User: This site mixes very different surfaces: an aromatic ring, basic and acidic side chains, and small glycine and alanine patches. How can one small protein suit them all?

Reply: It has to offer greasy side chains to the ring and the small residues, and place charged or polar ones where they find partners without paying to bury charge. The target is a bacterial DUF1540 domain-containing protein, and the binder is a 92-residue minibinder. The structures and the effects on binding are all a prediction model's estimates, plausible guesses that nobody has measured.

User: These are the two chains.
Target sequence: MIIATDMPEVSSCAATECAYNTDSSCHARAITVGDGEHPDCDTFFSNSHHTSRQRNAGVGACKVTGCSHNIDFECSADKIELGYSGDTVNCLTYAH
Starting binder: LKFSEKEGKRIVKAIITKYLPKDEAVEVTTVFYHKDNVLVEGNIYKKSDPLGGYENPNYIKGKINLKKKKIIKKSYLSDKKLIKDIIKALNQ

Modelled complex:
């Protein structure tokens, strides 16, 4: 069962090889930010098969407690952008 | 911390699976323990269409205070018995 939520929108994602990415938009239902304290996308999954568009992903959880937008595992920003920082797909909206 | 994130995911998956129809499965993507709270996230999909998990997942989310034994926020975890089972398992 899916309940309407106030999750921040993932406005764009540069990781076009991700199974959830179509046309630089993330179509996962929700993503999780953080693998430990690093602000990477923990939902990233490289695959030649990509999701159909239905709606933009929300940010379901954020494990990066050092981010100024993080309030009790959730993001308080209105939108985030995902992109590469080195070898990983990261939240580019991360602030500390 | 009572258990690793991998162990927490296994525990929560086993419990949620008991409450699913036989033709559904759950992929638990987050069991993140911080202070007295735990955030549980996952995707529910039809076993007959595992690729549907990438396209049209039924997202679940629950934020639970383990000390107060209360759910704070939910999108699928509305069953009180399910929530009680999760709280009991994660407090051990």
């Amino acid at each position: 069962m899916i309940i309407a939520t106030d999750m921040p929108e993932v406005s764009s994602c540069a990781a076009t090889e991700c199974a959830y990415n179509t046309d630089s938009s993330c179509h996962a239902r929700a993503i999780t930010v953080g693998d430990g304290e690093h602000p990477d996308c923990d939902t990233f999954f490289s695959n030649s098969h990509h999701t159909s568009r239905q709606r933009n992903a929300g940010v379901g959880a954020c494990k990066v407690t050092g981010c100024s937008h993080n309030i009790d595992f959730e993001c308080s920003a209105d939108k985030i952008e995902l992109g590469y920082s080195g070898d990983t797909v990261n939240c580019l909206t991360y602030a500390h | 911390l009572k258990f690793s994130e991998k162990e927490g995911k296994r525990i929560v998956k086993a419990i949620i699976t008991k409450y699913l129809p036989k033709d559904e499965a759950v992929e638990v993507t987050t069991v993140f323990y911080h202070k007295d709270n735990v955030l549980v996230e996952g995707n529910i999909y039809k076993k007959s269409d595992p690729l549907g998990g990438y396209e049209n997942p039924n997202y679940i989310k629950g934020k639970i205070n383990l000390k107060k034994k209360k759910i704070i926020k939910k999108s699928y975890l509305s069953d009180k018995k399910l929530i009680k089972d999760i709280i009991k398992a994660l407090n051990q």
Where do they meet in the model?

Reply: Mostly along the binder's strands. Binder F32, H34 and L39 lie against target F73, with L39 also reaching target A61. Binder K61 and K63 face target D72 and E74, while Y54, on a loop, meets target Y20 and F45.

User: Trial 1 is S75L. Binder S75 is on a loop and has no steady target contact. For this variant, which way does predicted binding move?

Reply: No directional change is predicted, so the running best stays the starting design. L75 finds no steady contact either, and a greasier side chain likely adds little where it meets nothing.

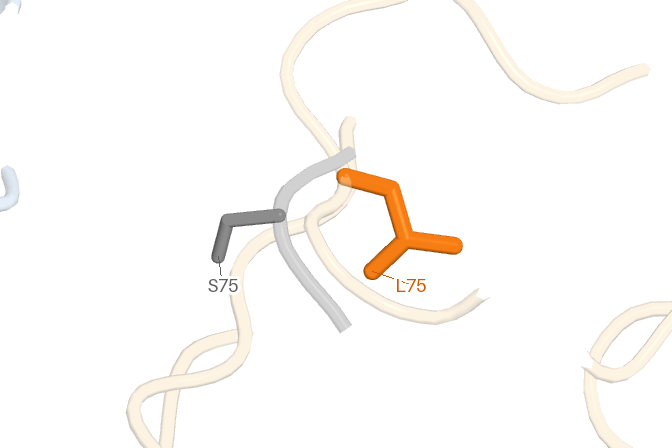
S75L with the old side chain in gray and the new one in orange, the old binder laid onto the new pose; target residues would be blue, but none is close enough to be drawn. In every panel, a dashed line is a polar contact in that particular model; a bond that most other predictions lack is treated as absent in the text.

User: Trial 2 is F32H. Binder F32, on strand 1, packs against target K63 and F73. Does the substitution weaken the predicted interaction?

Reply: Yes, it is predicted to weaken it greatly, and the substitution is dropped. The model settles on no reliable pose, so no new contacts can be read. Histidine is smaller and more polar than phenylalanine, which probably suits this greasy contact poorly.

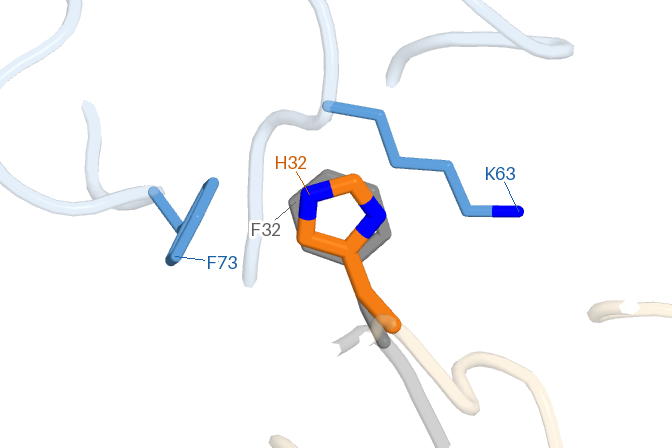
F32H beside target residues K63 and F73.

User: Trial 3 is N37Q+L39F+N58F+K63Q. On strand 2, binder N37 only grazes target F73 and L39 packs on A61 and F73. On strand 3, N58 has no steady contact, while K63 forms salt bridges with target D72 and E74 and an H-bond to the backbone of D72. Is predicted binding preserved?

Reply: No, it is predicted to be reduced, and the running best is unchanged. Again the model gives no dependable pose. K63Q removes a positive charge facing two acids and L39F adds bulk, but with four substitutions together the cause can't be assigned.

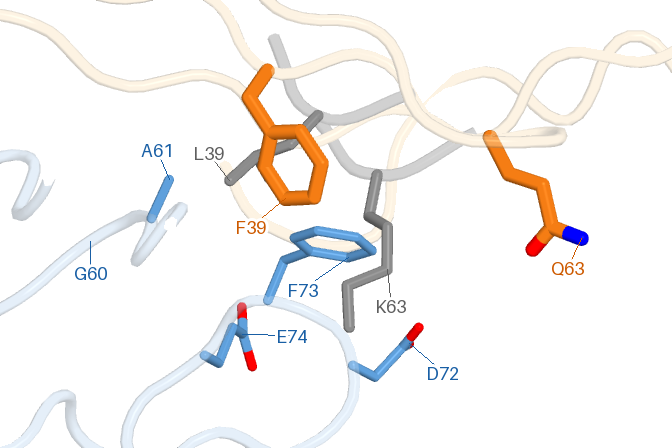
L39F and K63Q near target residues G60, A61, D72, F73 and E74.

User: Trial 4 is T30S. Binder T30, on strand 1, H-bonds to target T32. Which way does predicted binding go?

Reply: Upward: binding is predicted to improve, and T30S joins the running best. S30 just grazes target T32, but the pose shifts and binder F32 now also packs on target T32 and A61. The smaller side chain may leave more room for that ring.

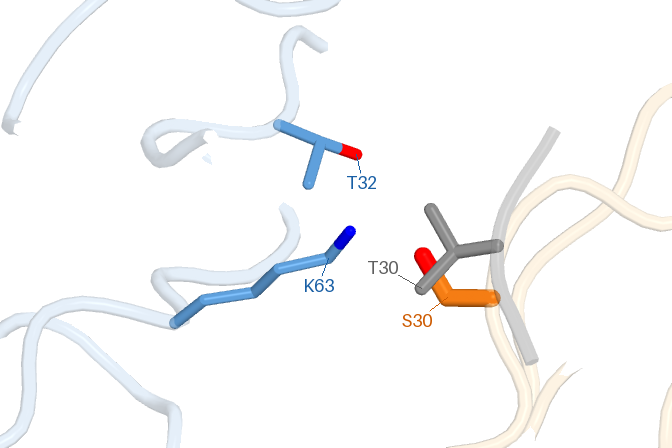
T30S beside target residues T32 and K63.

User: Trial 5 is E41G+K63N+K73N+Y76H. Binder E41 H-bonds to target T32 and packs on G60 and A61. Binder K63 holds its links to D72 and E74, K73 on a loop has a salt bridge with E74, and Y76 skims I2. Does this set weaken the predicted interaction?

Reply: No, the interaction is predicted to be essentially unaffected, and the running best stands. G41 touches nothing steadily, N63 packs on target F73, N73 H-bonds to E74, and H76 still skims I2. The pose shifts: F32 trades T32 and A61 for G36, Y54 leaves A19, and the backbone of T29 and S30 both gain H-bonds to target K63. Those gains may offset the lost charge pairs.

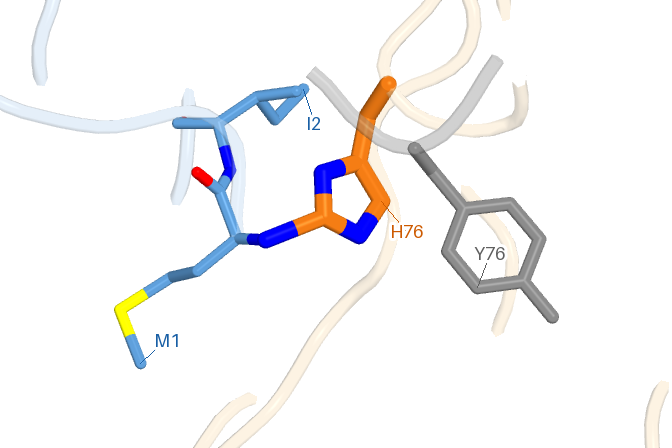
Y76H near target residues M1 and I2.

User: Trial 6 is H34W+E55H+Y59Q+K63R. Binder H34 H-bonds to target D72 and packs on F73; E55, on a loop, packs on T51; Y59, on strand 3, packs on M7, R29 and A30; K63 still pairs with D72 and E74. Is predicted binding preserved?

Reply: No, it is predicted to be reduced, so none of the four is kept. W34 keeps only F73, H55 skims R53, Q59 skims A30, and R63 loses its salt bridges though it still reaches D72 and F73. F32 also leaves T32 and A61. Losing the tyrosine's aromatic surface may contribute, but the set doesn't isolate it.

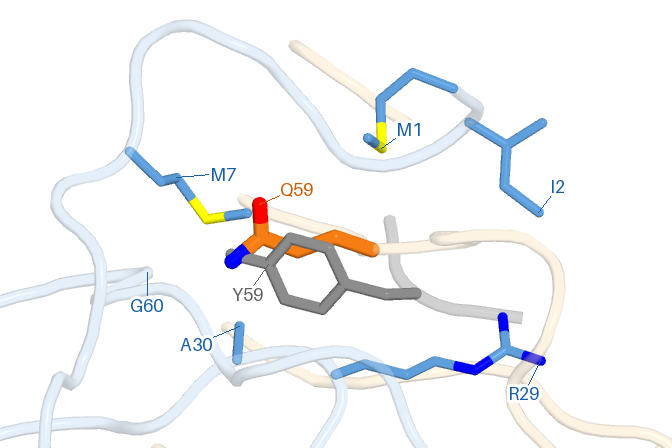
Y59Q near target residues M1, I2, M7, R29, A30 and G60.

User: Trial 7 is Y54L. In the running best, binder Y54 packs on target A19, Y20, F45, H49 and T51 and H-bonds to the backbone of H49. What direction is predicted?

Reply: No directional change is predicted, and the running best keeps Y54. L54 packs on A19, Y20 and T51 only. Its greasy surface perhaps makes up for the lost ring and H-bond.

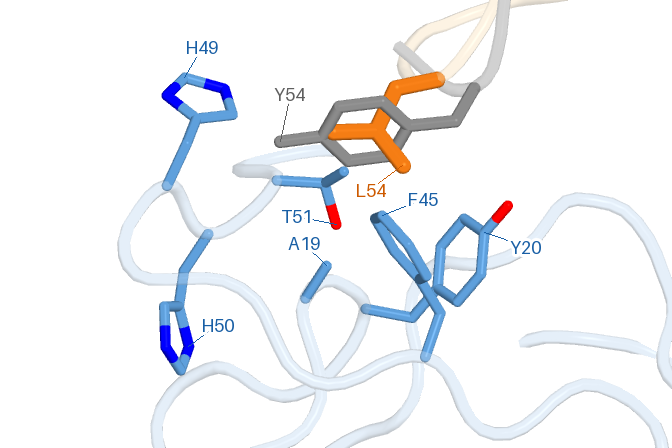
Y54L near target residues A19, Y20, F45, H49, H50 and T51.

User: Trial 8 is K74R. Binder K74 is on a loop without steady target contact. Does the substitution weaken the predicted interaction?

Reply: No, it is predicted to make essentially no difference, and K74 stays. R74 has no steady contact either and keeps the positive charge, so little changes locally. Elsewhere, binder N56 gains an H-bond to target R53, with no evident benefit.

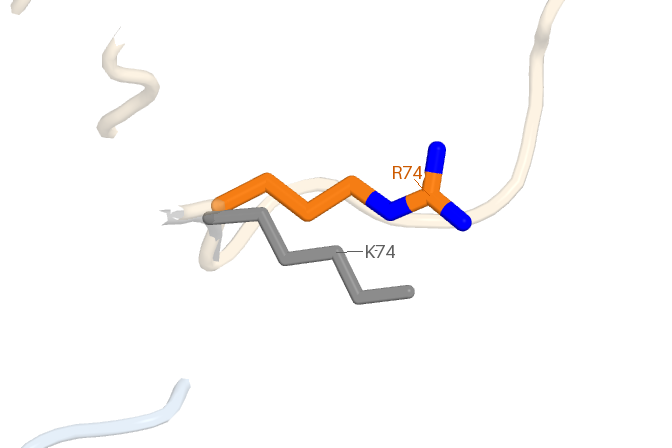
K74R, with no target residue close enough to be drawn.

User: Trial 9 is E41N, alone. Binder E41 H-bonds to target T32 and packs on G60 and A61. Is predicted binding preserved?

Reply: No, it is predicted to be reduced, and E41 stays. N41 reaches only G60, packing on it and H-bonding to its backbone. The pose shifts and Y54 loses A19, Y20 and F45, though L39, L51 and K61 pick up contacts. The loss of Y54's packing may matter more than position 41 itself, since E41G in trial 5 came in a set that held level.

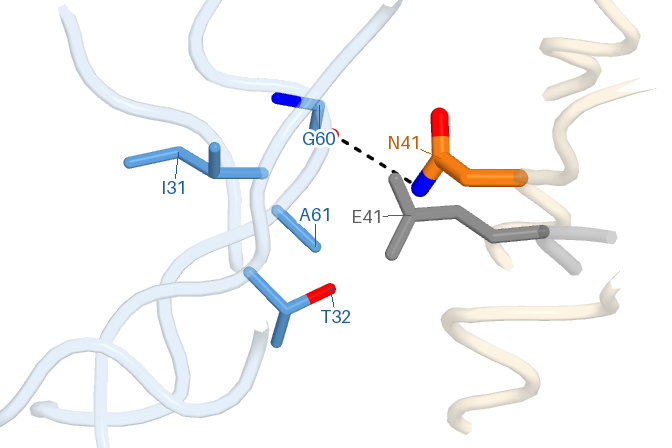
E41N near target residues I31, T32, G60 and A61.

User: Trial 10 is E55D. Binder E55 packs on target T51. Which way does predicted binding move?

Reply: No directional change is predicted, and E55 remains. D55 still packs on T51; the side chain is shorter but the charge is the same, which fits the flat result.

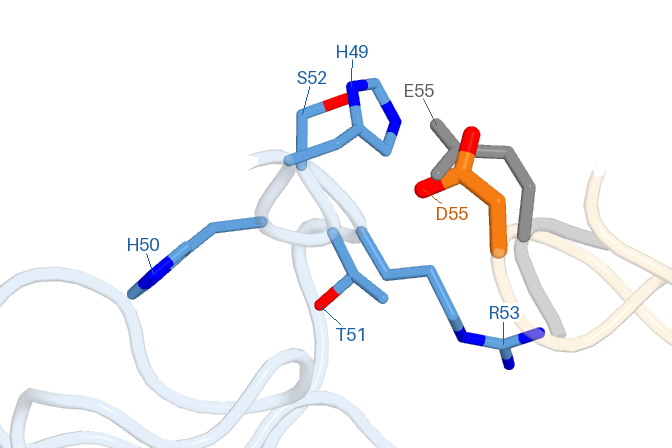
E55D near target residues H49, H50, T51, S52 and R53.

User: Trial 11 is N58E. Binder N58, on strand 3, has no steady target contact. Does the substitution weaken the predicted interaction?

Reply: No, the interaction is predicted to stay essentially the same, and N58 is kept. E58 finds no steady partner for its new charge. E41 loses A61 and Y54 loses F45, yet the contacts don't show why this costs nothing.

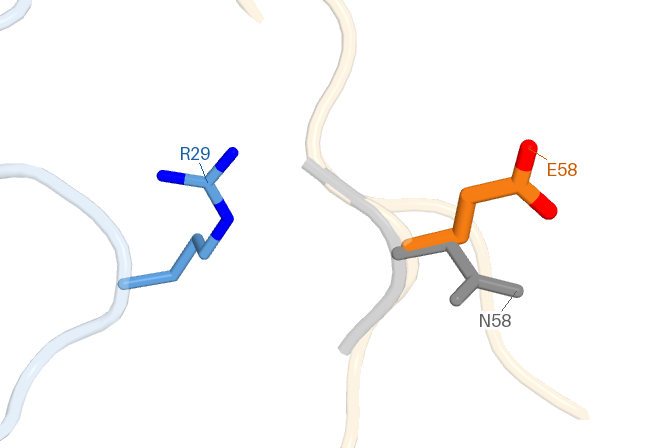
N58E beside target residue R29.

User: Trial 12 is T29I. Binder T29, on strand 1, has no steady side-chain contact. Is predicted binding preserved?

Reply: Preserved and improved, by prediction, so T29I joins T30S in the running best. I29 lightly touches target T32 and K63. S30 gains an H-bond to K63, F32 moves from T32 and A61 to G36, H34 adds T65, and E41 leaves G60. The greasier side chain may help at this edge, though its own contacts are slight.

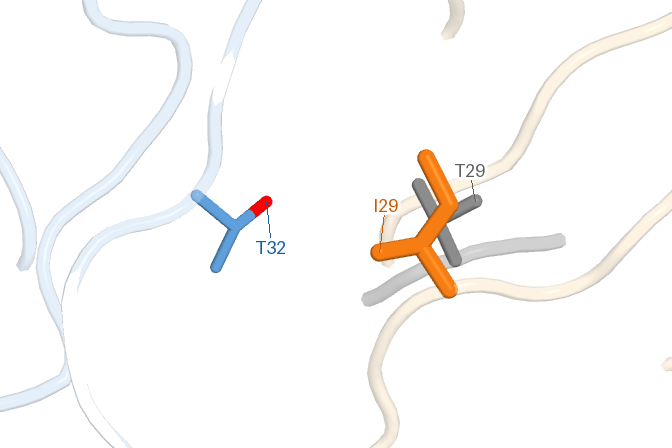
T29I beside target residue T32.

User: Trial 13 is Y54L+D79N. Binder Y54 again packs on target A19, Y20, F45, H49 and T51, now with H-bonds to the backbones of H49 and T51. D79, on a loop, has no steady contact. What direction is predicted?

Reply: Upward: binding is predicted to improve, and both substitutions are carried forward. L54 packs on Y20 and T51, while N79 touches nothing steadily. Fewer contacts don't explain a gain. Y54L alone was level in trial 7, but before T29I, so the credit can't be divided.

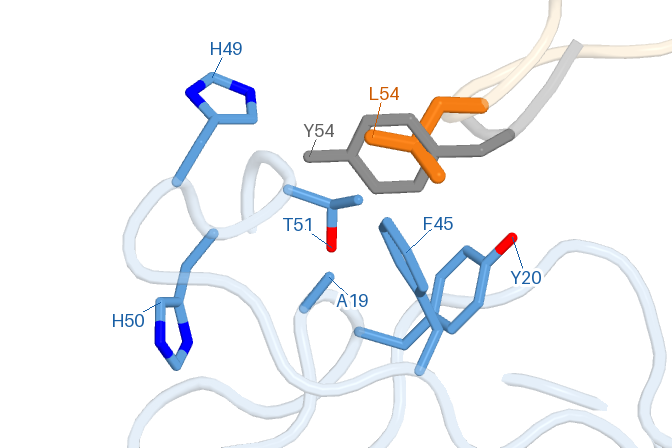
Y54L near target residues A19, Y20, F45, H49, H50 and T51.

User: Trial 14 is A14K+G62A+K63T+I71V. Binder A14, G62 and I71 have no steady contact. Binder K63 has salt bridges with target D72 and E74, an H-bond to the backbone of D72, and packing on F73 and E74. Does the set weaken the predicted interaction?

Reply: No, the interaction is predicted to tighten, and all four are carried forward. T63 packs only on F73, and the other three still touch nothing steadily. Binder K73 now packs on D72, while Y76 H-bonds to D6 and packs on M7. These new contacts may compensate for the lost salt bridges, but no single substitution can be credited.

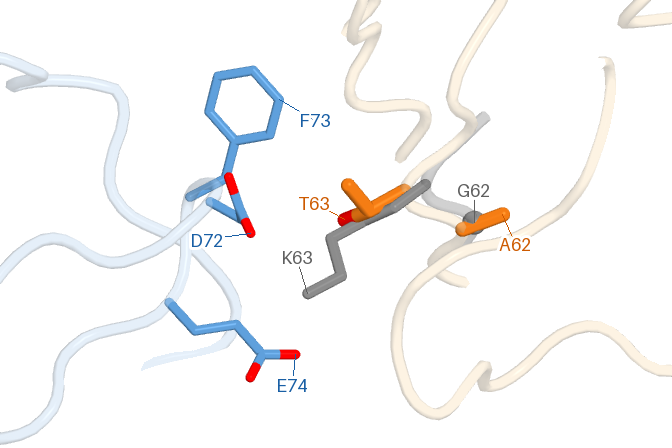
K63T and G62A near target residues D72, F73 and E74.

User: Trial 15 is S30Q+V38I. Binder S30 H-bonds to target K63, and V38, on strand 2, grazes F73. Is predicted binding preserved?

Reply: No, it is predicted to be greatly reduced, and neither is kept. Q30 packs on T32 and K63 and H-bonds to D42 and K63; I38 still grazes F73. F32 loses G36 and L39 loses K63. Extra bulk at position 30 may disturb these greasy neighbors, though V38I is not ruled out.

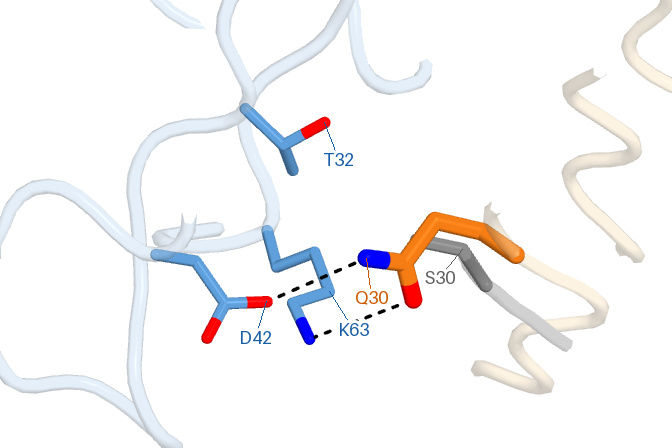
S30Q near target residues T32, D42 and K63.

User: Trial 16 is L39A. Binder L39 packs on target A61, K63 and F73. Which way does predicted binding go?

Reply: Downward: binding is predicted to deteriorate greatly, and L39 stays. No trustworthy pose emerges, so new contacts can't be described. Alanine probably leaves too little greasy surface here.

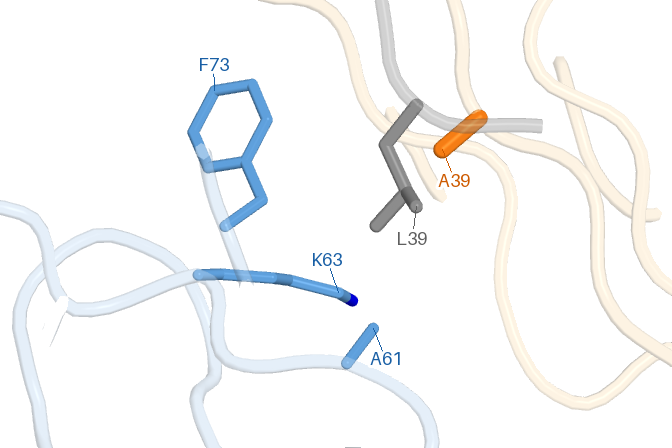
L39A near target residues A61, K63 and F73.

User: Which design is best overall?

Reply: The one from trial 14, carrying T29I, T30S, Y54L, D79N, A14K, G62A, K63T and I71V. It is predicted to bind far better than the start, with a confident modelled interface.
Final binder: LKFSEKEGKRIVKKIITKYLPKDEAVEVISVFYHKDNVLVEGNIYKKSDPLGGLENPNYIKATINLKKKKVIKKSYLSNKKLIKDIIKALNQ

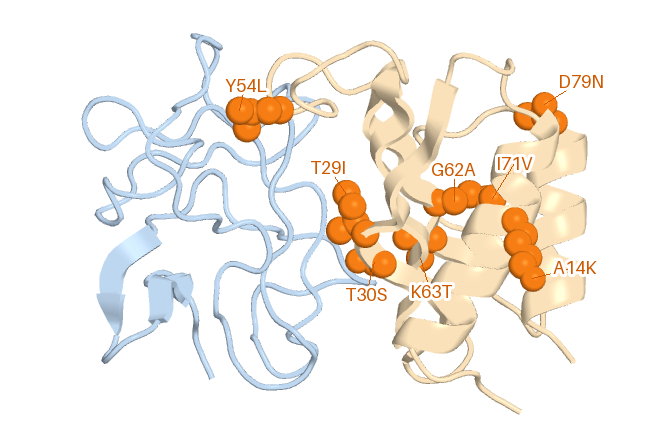
The whole final complex, target in pale blue and binder in pale orange, with the side chains that differ from the start as orange spheres.

User: So what does this target want from a binder?

Reply: The predictions favor a greasy center against target F73, A61 and K63. Position 32 wants phenylalanine rather than histidine, and position 39 wants leucine: alanine fails clearly in the model, while phenylalanine was tried only within a losing set. Beside them, position 30 favors a small serine over threonine, and probably over glutamine. Isoleucine suits position 29.

At position 41, glutamate is the safer choice over asparagine, though glycine was tolerated within a set. Position 54 accepts leucine as well as tyrosine. Position 63 doesn't strictly need a charge, since threonine sits in the best design, but its effect alone is unknown. Keeping Y59 and H34 is prudent rather than proven, because their replacements were tested only together. In the final model, binder E5 pairs with target K63 and binder K61 with E74, so matching opposite charges there looks sensible, though neither was tested.

What to avoid, by these predictions, is shrinking or polarizing the greasy center, adding bulk at position 30, and judging a substitution by its contacts alone.